Refining a nanobody against a Streptomyces DUF6415 protein

A tryptophan, with its broad, flat ring, is the most distinctive residue on one helical face of a DUF6415 family natural product biosynthesis protein from an unclassified Streptomyces. That protein, possibly just one domain of it, is our target, and the binder is a nanobody.

Target: MLGLLRRWAWTALDSEAVLDDVATALDGMTPSEEAIGTFVRRLRGHLMQLVDIAVSTRVRQKSAYADILIQQARALRAEEMPGGHHRGVPHLRRTAWFVSELLDQLVALGSIEGAA

Starting nanobody: EVQLVESGGGLVQAGGSLRLSCAASGFSSSTYTDYWYRQAPGKEREWVAAIMYNGFAFYADSVKGRFTISRDNSKNTVYLQMNSLKPEDTAVYYCNVRNRSVRDDFGVYWGQGTQVTVSS

Co-folded model of the target and the binder:
Amino acid sequence: MLGLLRRWAWTALDSEAVLDDVATALDGMTPSEEAIGTFVRRLRGHLMQLVDIAVSTRVRQKSAYADILIQQARALRAEEMPGGHHRGVPHLRRTAWFVSELLDQLVALGSIEGAA
Amino acid sequence: EVQLVESGGGLVQAGGSLRLSCAASGFSSSTYTDYWYRQAPGKEREWVAAIMYNGFAFYADSVKGRFTISRDNSKNTVYLQMNSLKPEDTAVYYCNVRNRSVRDDFGVYWGQGTQVTVSS
Repeated sequence: MLGLLRRWAWTALDSEAVLDDVATALDGMTPSEEAIGTFVRRLRGHLMQLVDIAVSTRVRQKSAYADILIQQARALRAEEMPGGHHRGVPHLRRTAWFVSELLDQLVALGSIEGAA
Repeated sequence: EVQLVESGGGLVQAGGSLRLSCAASGFSSSTYTDYWYRQAPGKEREWVAAIMYNGFAFYADSVKGRFTISRDNSKNTVYLQMNSLKPEDTAVYYCNVRNRSVRDDFGVYWGQGTQVTVSS
């Protein structure tokens, strides 16, 4: 029963929205100072959702790289939100890279259905 | 079109060193993460090392302290320096690149592999 509910919850992940946010953050366009905090919070949300899926599907036991990514994700979430634009943009891009990396690992390991 | 070409594999005695190279062509962006994987006969492919766009590198526990991944952006080439090689490191080594460009599909590219054989 719980396993079925967990699988349905993770199949509802909007991986296309996650990929769109990652692509926007990494394409080199600099968000406005007003928008950067909201965008960072959204990417952190994606990151923690992927961590939850990874833990639920025991990815840490299957992939040493995925385990490292989870540790880095938790460390990143524990950081204070960056002040100002010059610290915010690097933080945004680093967060996006970890989202992308963890998503890739989950797709490769079968925890999330691949987009293509 | 993207091409990855590994080189630098070969036969080496235990305790020796090799440097693998992965030359990439057809990429137009610096948004890639570069990886090394390996596959020993009869075993699953396993992750060895990764290097992010900003130079941060990560390693599997089995190779930490012995292997170093690096990238030369001017040559679009990723290296794996392998020191203190052990017979357990014997495998086909693959370079792998994951493309995160907005304009392309979410792309994953693999090289053909290069054999590393470590004799005892």

All structures here are computed, as is every verdict on whether a mutation helps, harms or preserves binding; nothing is measured. Numbering runs sequentially along each chain and follows no antibody scheme. Mutations are always in the binder, and the residues they contact are the target's.

Mutant 1. Ala50 goes to Ile and Tyr53 to Val in CDR2, and Arg100 to Gln in CDR3. The starting design has no reliable placement on the target, so none has a known partner. The result is a loss of predicted affinity. The mutant is equally unsettled, leaving no contacts to explain the drop.

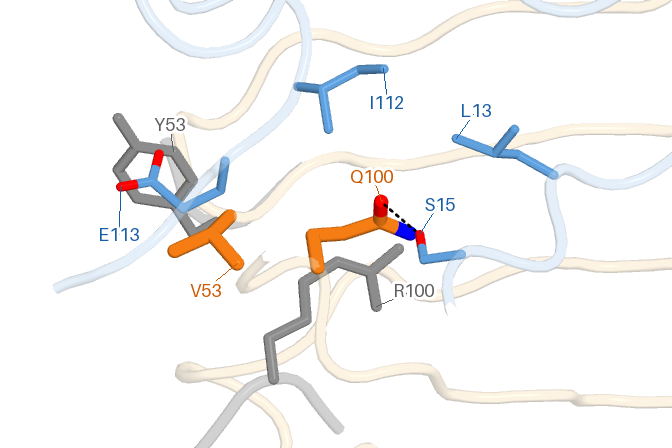
Arg100 to Gln and Tyr53 to Val near target Leu13, Ser15, Ile112 and Glu113, with the old binder laid onto the new pose (old side chains gray, new ones orange, target residues blue). In every panel, a dashed line is a polar contact in that particular model; the text follows the consensus of the predictions, so the two can differ.

Mutant 2. Again from the start, Arg100 goes to Tyr and Phe106 to Thr, both in CDR3 and without known contacts. With these in place, predicted binding is weaker. No trustworthy pose emerges, and neither mutation can be singled out.

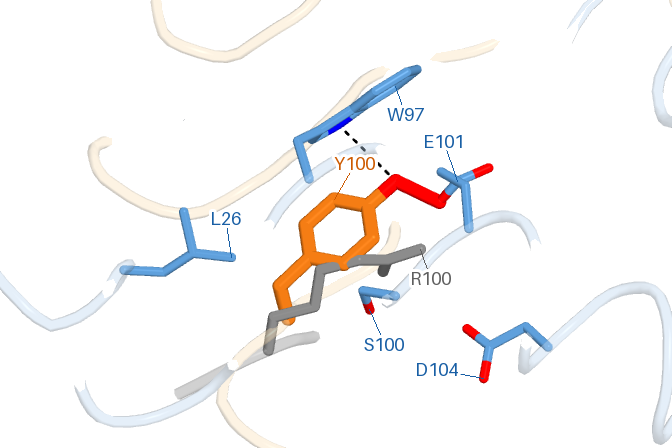
Arg100 to Tyr, with target Leu26, Trp97, Ser100, Glu101 and Asp104.

Mutant 3. Tyr32 in CDR1 and Arg98 in CDR3, also without known partners, both go to Glu. Per the model, binding moves downward. The placement stays uncertain, though added negative charge may suit this rather acidic face poorly.

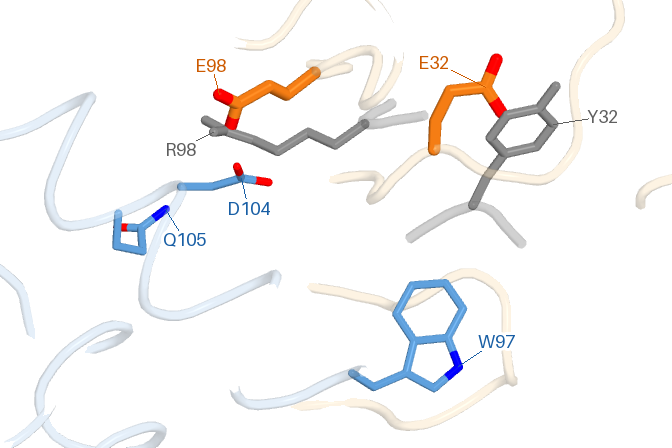
Arg98 to Glu and Tyr32 to Glu, with target Trp97, Asp104 and Gln105.

Mutant 4. Ser101 in CDR3, which has no assignable contact, goes to Leu. This yields a tighter predicted binder, now with a credible pose. Leu101 rests against the target's Asp27, and its larger nonpolar surface probably helps seat the loop. This becomes the best design so far.

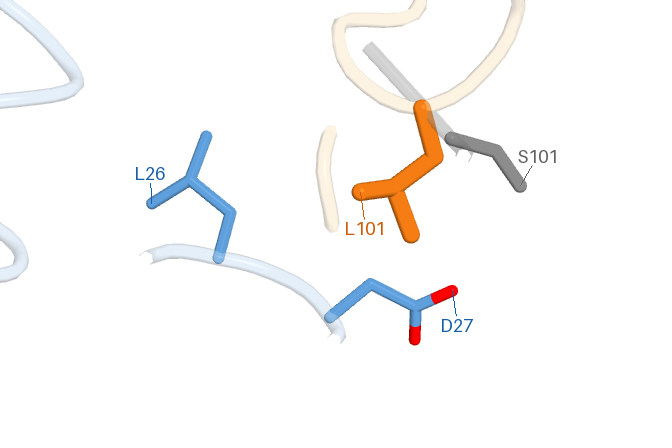
Ser101 to Leu, with target Leu26 and Asp27.

Mutant 5. Ser30 in CDR1 goes to Asn, and Arg100 to Val. Ser30 has no stable contact, while Arg100 lies against the target's Trp97, hydrogen-bonds to Ser100 and forms salt bridges with Glu101 and Asp104. With this pair, the best design so far is predicted to be outperformed by a wide margin. Asn30 grazes Trp97, and Val100 keeps the Trp97 contact while bonding to Ser100 through backbone. The binder's Arg98 gains a salt bridge to Glu101 and hydrogen bonds to Ser100. A compact valine may make room for that arginine, although neither mutation is tested alone. Both are carried forward.

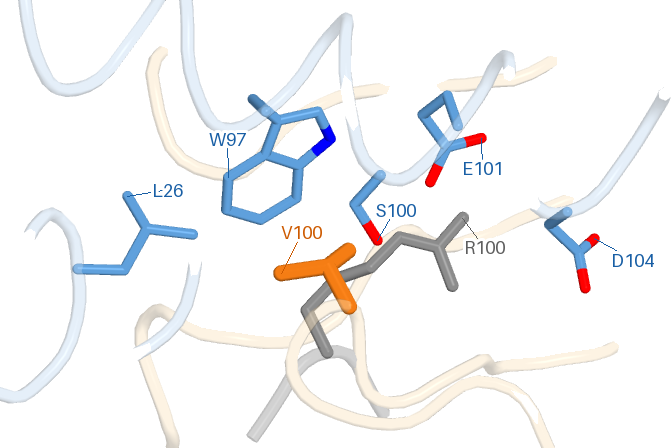
Arg100 to Val, with target Leu26, Trp97, Ser100, Glu101 and Asp104.

Mutant 6. Met52 goes to Asn and Tyr53 to Phe in CDR2, and Arg98 to Lys. Met52 touches the target's Trp97 and Phe98, and Tyr53 its Arg93 and Trp97. Arg98 bridges to Glu101 and Asp104 and bonds to the side chain and backbone of Ser100. Predicted binding goes down. The pose shifts: Asn52 keeps only Trp97, Phe53 trades Arg93 for Leu26, and Lys98 holds the salt bridges but not Ser100. The binder's Thr33 also lets go of Glu101, and its Trp47 of Ala64, so the cost may be shared widely.

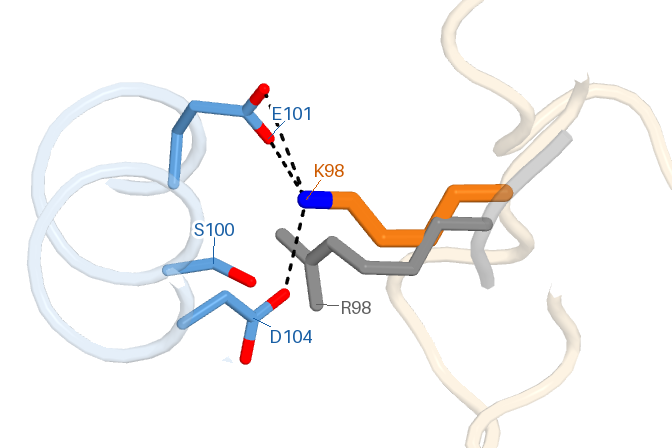
Arg98 to Lys, with target Ser100, Glu101 and Asp104.

Mutant 7. Tyr35 in CDR1 and Ala50 both go to Leu, and Phe56 in CDR2 to Trp. Tyr35 and Ala50 lie against the target's Tyr65, Tyr35 also bonds to Glu101, and Phe56 touches Arg94. The outcome is a large loss of predicted affinity. No dependable pose remains. Leucine cannot supply the bond to Glu101, and the two enlarged side chains may crowd the interface.

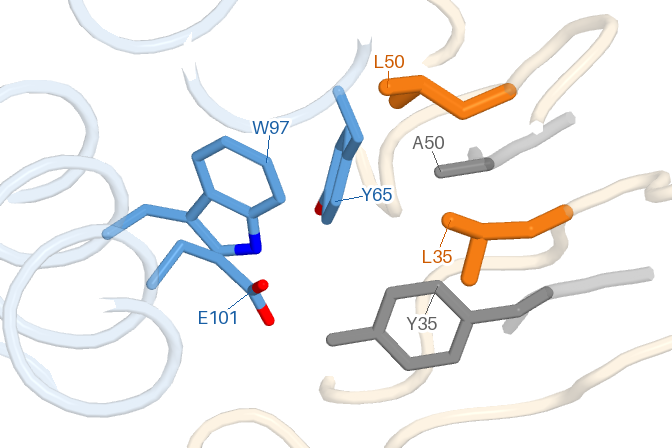
Tyr35 to Leu and Ala50 to Leu, with target Tyr65, Trp97 and Glu101.

Mutant 8. Tyr53, against the target's Arg93 and Trp97, goes to Trp. With Trp53 in place, predicted binding is about the same as for the best design so far. The larger ring keeps both partners, suggesting spare room here but no reward for filling it. Tyr53 stays.

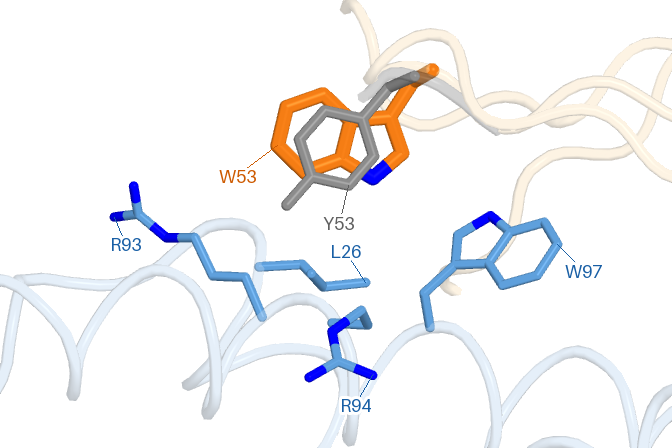
Tyr53 to Trp, with target Leu26, Arg93, Arg94 and Trp97.

Mutant 9. Tyr32, which only brushes the target's Trp97, goes to Phe. Modelled binding moves neither up nor down. Phe32 has no lasting contact, so the hydroxyl and its faint touch seem dispensable. The mutation is not kept.

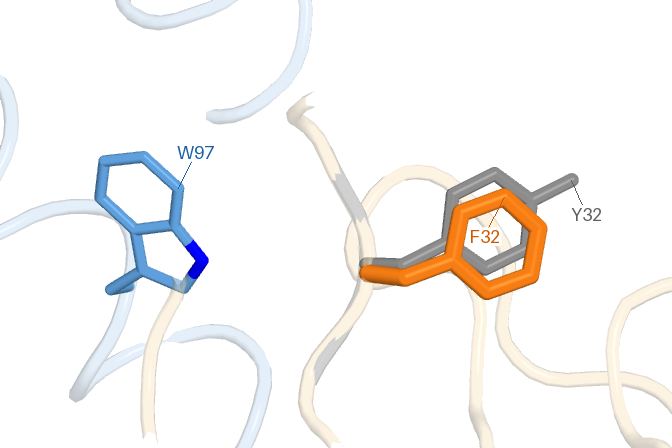
Tyr32 to Phe, with target Trp97.

Mutant 10. Tyr35, which leans on the target's Tyr65 and bonds to Glu101, goes to Lys. This yields a predicted binder equivalent to the best design so far. Lysine's carbon chain meets Tyr65 and its amine forms a salt bridge with Glu101, apparently doing both of tyrosine's jobs. Tyr35 is retained.

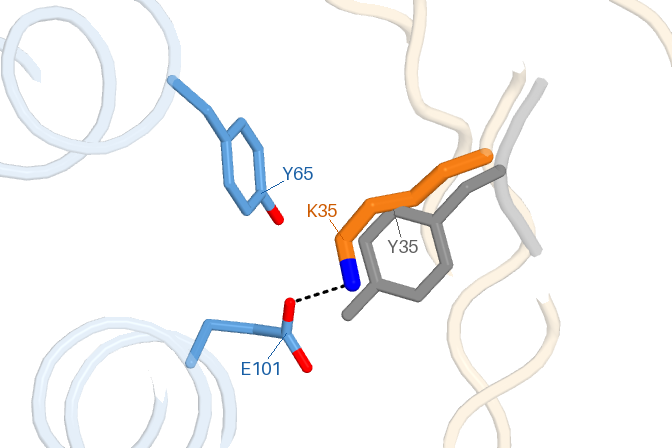
Tyr35 to Lys, with target Tyr65 and Glu101.

Mutant 11. Tyr53 goes to Phe and Arg98 to Lys, this time with Met52 unchanged. The old residues hold the target's Arg93 and Trp97, and its Ser100, Glu101 and Asp104, respectively. The best design so far is predicted to remain much the better binder. Phe53 keeps both partners, while Lys98 retains only the salt bridges. The binder's Leu101 leaves Asp27 and its Thr33 no longer nestles against Glu101, though its Met52 gains Arg94 and its Val100 gains Leu26. The lost Ser100 bonds may contribute, but the two mutations cannot be separated.

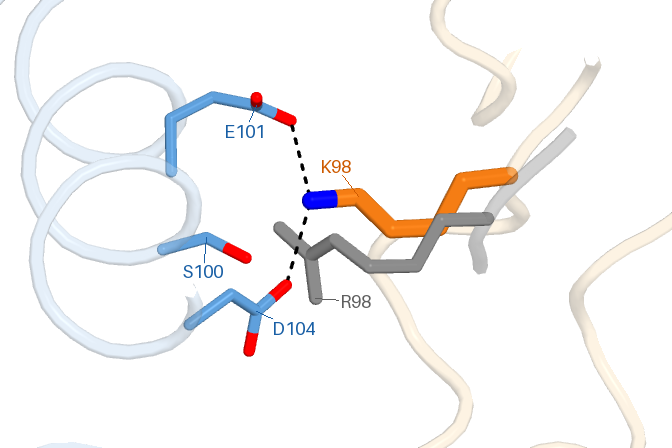
Arg98 to Lys, with target Ser100, Glu101 and Asp104.

Mutant 12. Arg103 in CDR3 goes to Gln. The arginine bonds to the target's Ser15 and the backbone of Glu113, pairs with Glu16, and lies along Leu19, Leu103 and Val107. Predicted binding falls steeply. Gln103 keeps only Leu19 and Val107. Shorter and uncharged, it apparently cannot both cross the hydrophobic patch and hold the polar groups beyond.

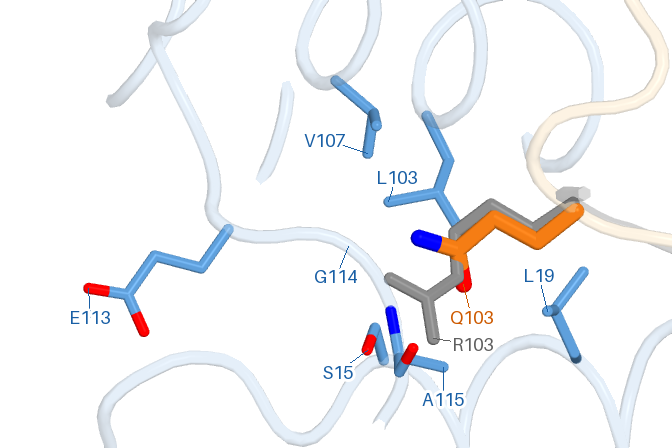
Arg103 to Gln, with target Ser15, Leu19, Leu103, Val107 and Glu113.

Mutant 13. Arg98 goes to Tyr, and Val102 in CDR3 to Phe. Arg98 engages the target's Ser100, Glu101 and Asp104, while Val102 skims Leu19. The pair brings a large loss of predicted affinity. The binder no longer settles into a clear position. Removing the positive charge beside two carboxylates is a likely cause, though the bulk of Phe102 could also matter.

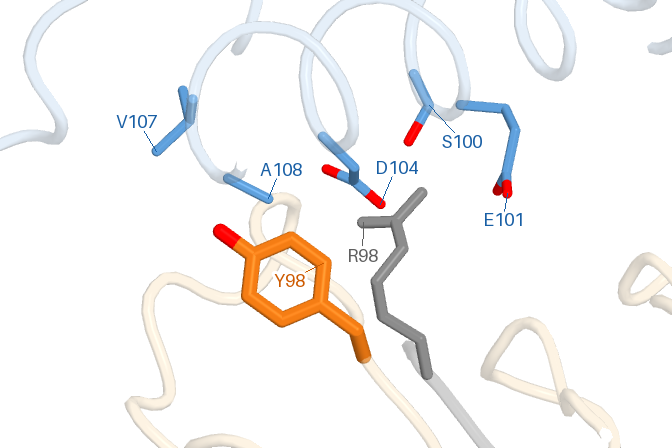
Arg98 to Tyr, with target Ser100, Glu101, Asp104 and Val107.

Mutant 14. Ala50, tucked against the target's Tyr65, goes to Glu. With Glu50 in place, predicted binding is far weaker, and the pose becomes uncertain. A longer, charged side chain probably fits badly beside that ring and near the target's Glu101. The mutants carrying Ile or Leu here also lose ground, consistent with limited space, although they include other mutations.

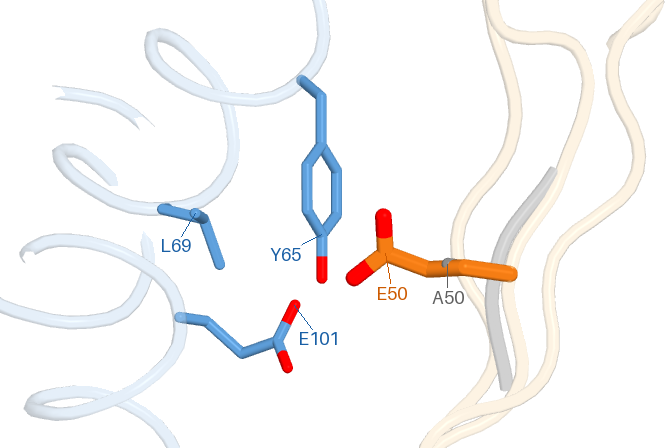
Ala50 to Glu, with the mutant laid onto the earlier design's pose beside target Tyr65, Leu69 and Glu101.

Mutant 15. Asn30 goes to Asp, Phe58 in CDR2 to Tyr, and Arg98 to Ser. Asn30 grazes the target's Trp97, Phe58 covers Ile68, Gln72 and Phe98, and Arg98 holds Ser100, Glu101 and Asp104. Per the model, binding moves sharply downward. With no reliable pose the cause is open, but serine cannot replace the salt bridges at position 98.

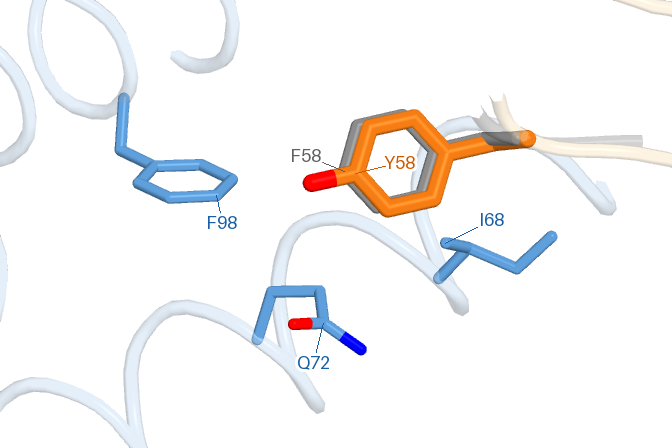
Phe58 to Tyr, with target Ile68, Gln72 and Phe98.

Mutant 16. Tyr32 goes to Gly and Tyr53 to Ile. The first lightly touches the target's Trp97, and the second lies against Arg93 and Trp97. This yields a much looser predicted binder, with no settled placement. Since each position accepts another aromatic residue, the rings may matter, perhaps by shaping CDR1 at 32 and covering Trp97 at 53.

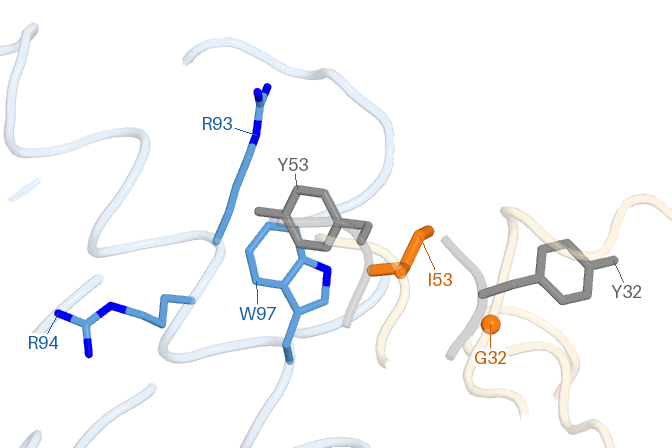
Tyr53 to Ile and Tyr32 to Gly, with target Arg93, Arg94 and Trp97.

Mutant 17. Leu101, now against the target's Ala23, Leu26 and Asp27, goes to Phe. The best design so far is predicted to stay well ahead. Phe101 keeps Ala23 and Leu26 but loses Asp27. Since leucine also beats serine, this spot seems to favor a medium, branched side chain over a small polar one or a rigid ring.

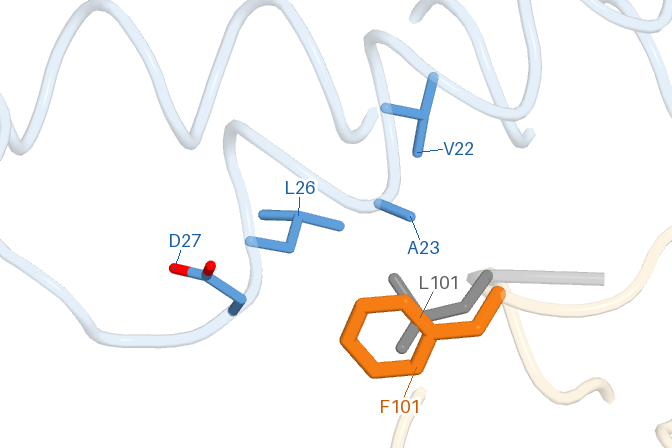
Leu101 to Phe, with target Val22, Ala23, Leu26 and Asp27.

Mutant 18. Thr31 in CDR1 goes to Leu, Met52 to Asn, and Phe58 to Leu. Thr31 hardly reaches the target's Trp97, Met52 touches Trp97 and Phe98, and Phe58 covers Ile68, Gln72 and Phe98. Predicted binding goes up. Leu31 meets Asp27, Asn52 keeps Trp97, and Leu58 trades Phe98 for Trp97. The binder's Phe56 gains both of those target rings, while its Thr33 and Val100 stop pressing against Trp97. Repacking around the rings may explain the gain, but no single mutation can claim it. All three are carried forward.

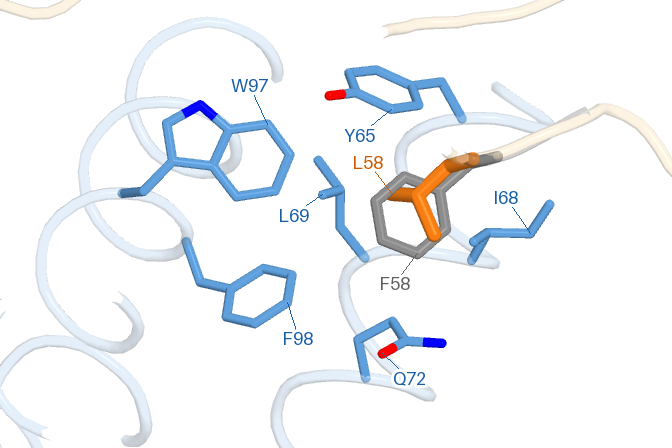
Phe58 to Leu, with target Tyr65, Ile68, Gln72, Trp97 and Phe98.

Mutant 19. Asn54 in CDR2, which has no regular partner, goes to Asp, and Arg98, still holding the target's Ser100, Glu101 and Asp104, goes to Lys. The result is parity in predicted affinity. Asp54 forms a salt bridge with Arg93, which the binder's Tyr53 now engages too. Lys98 keeps its salt bridges but loses Ser100, while the binder's Leu31 leaves Asp27 and its Leu101 leaves Leu26. Gains and losses may cancel, and neither mutation is kept.

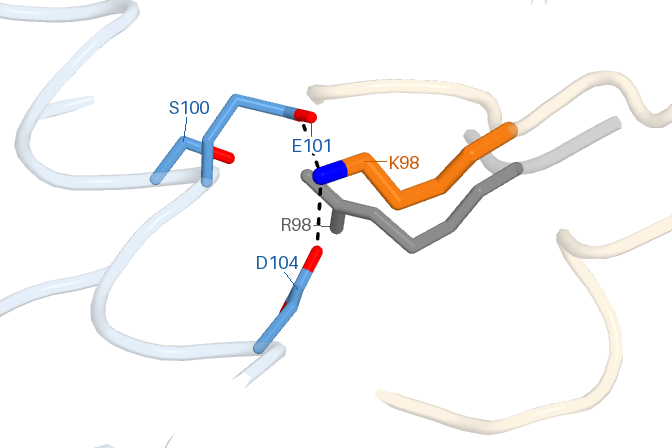
Arg98 to Lys, with target Ser100, Glu101 and Asp104.

The best design overall is mutant 18, predicted to bind far better than the start and with a confidently modelled interface. It carries Ser30 to Asn, Thr31 to Leu, Met52 to Asn, Phe58 to Leu, Arg100 to Val and Ser101 to Leu.

Final nanobody: EVQLVESGGGLVQAGGSLRLSCAASGFSSNLYTDYWYRQAPGKEREWVAAINYNGFALYADSVKGRFTISRDNSKNTVYLQMNSLKPEDTAVYYCNVRNVLVRDDFGVYWGQGTQVTVSS

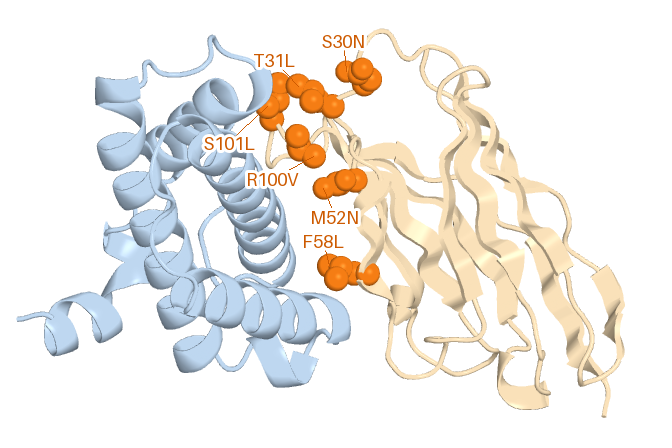
The final complex, with the target pale blue, the binder pale orange and the side chains that differ from the start as orange spheres.

The predictions favor a binder that surrounds the target's Trp97, here with Asn52, Tyr53, Phe56 and Leu58, plus Thr33, which hydrogen-bonds to both Trp97 and Glu101. Position 53 accepts Tyr or Trp. Around the target's Tyr65, they favor the framework's Trp47, a small Ala50, and Tyr or Lys at 35 to reach Glu101 as well.

In CDR3, they favor arginine at 98 for the target's Ser100, Glu101 and Asp104; mutants with lysine there at best break even. They also favor a compact Val100, leucine at 101 against the target's Ala23, Leu26 and Asp27, and a long Arg103 crossing Leu19 and Leu103 to bond with Ser15. The changes to avoid, by these predictions, are glutamate and probably any added bulk at 50, phenylalanine at 101, glutamine at 103, and combinations that remove the positive charge at 98 or both rings at 32 and 53.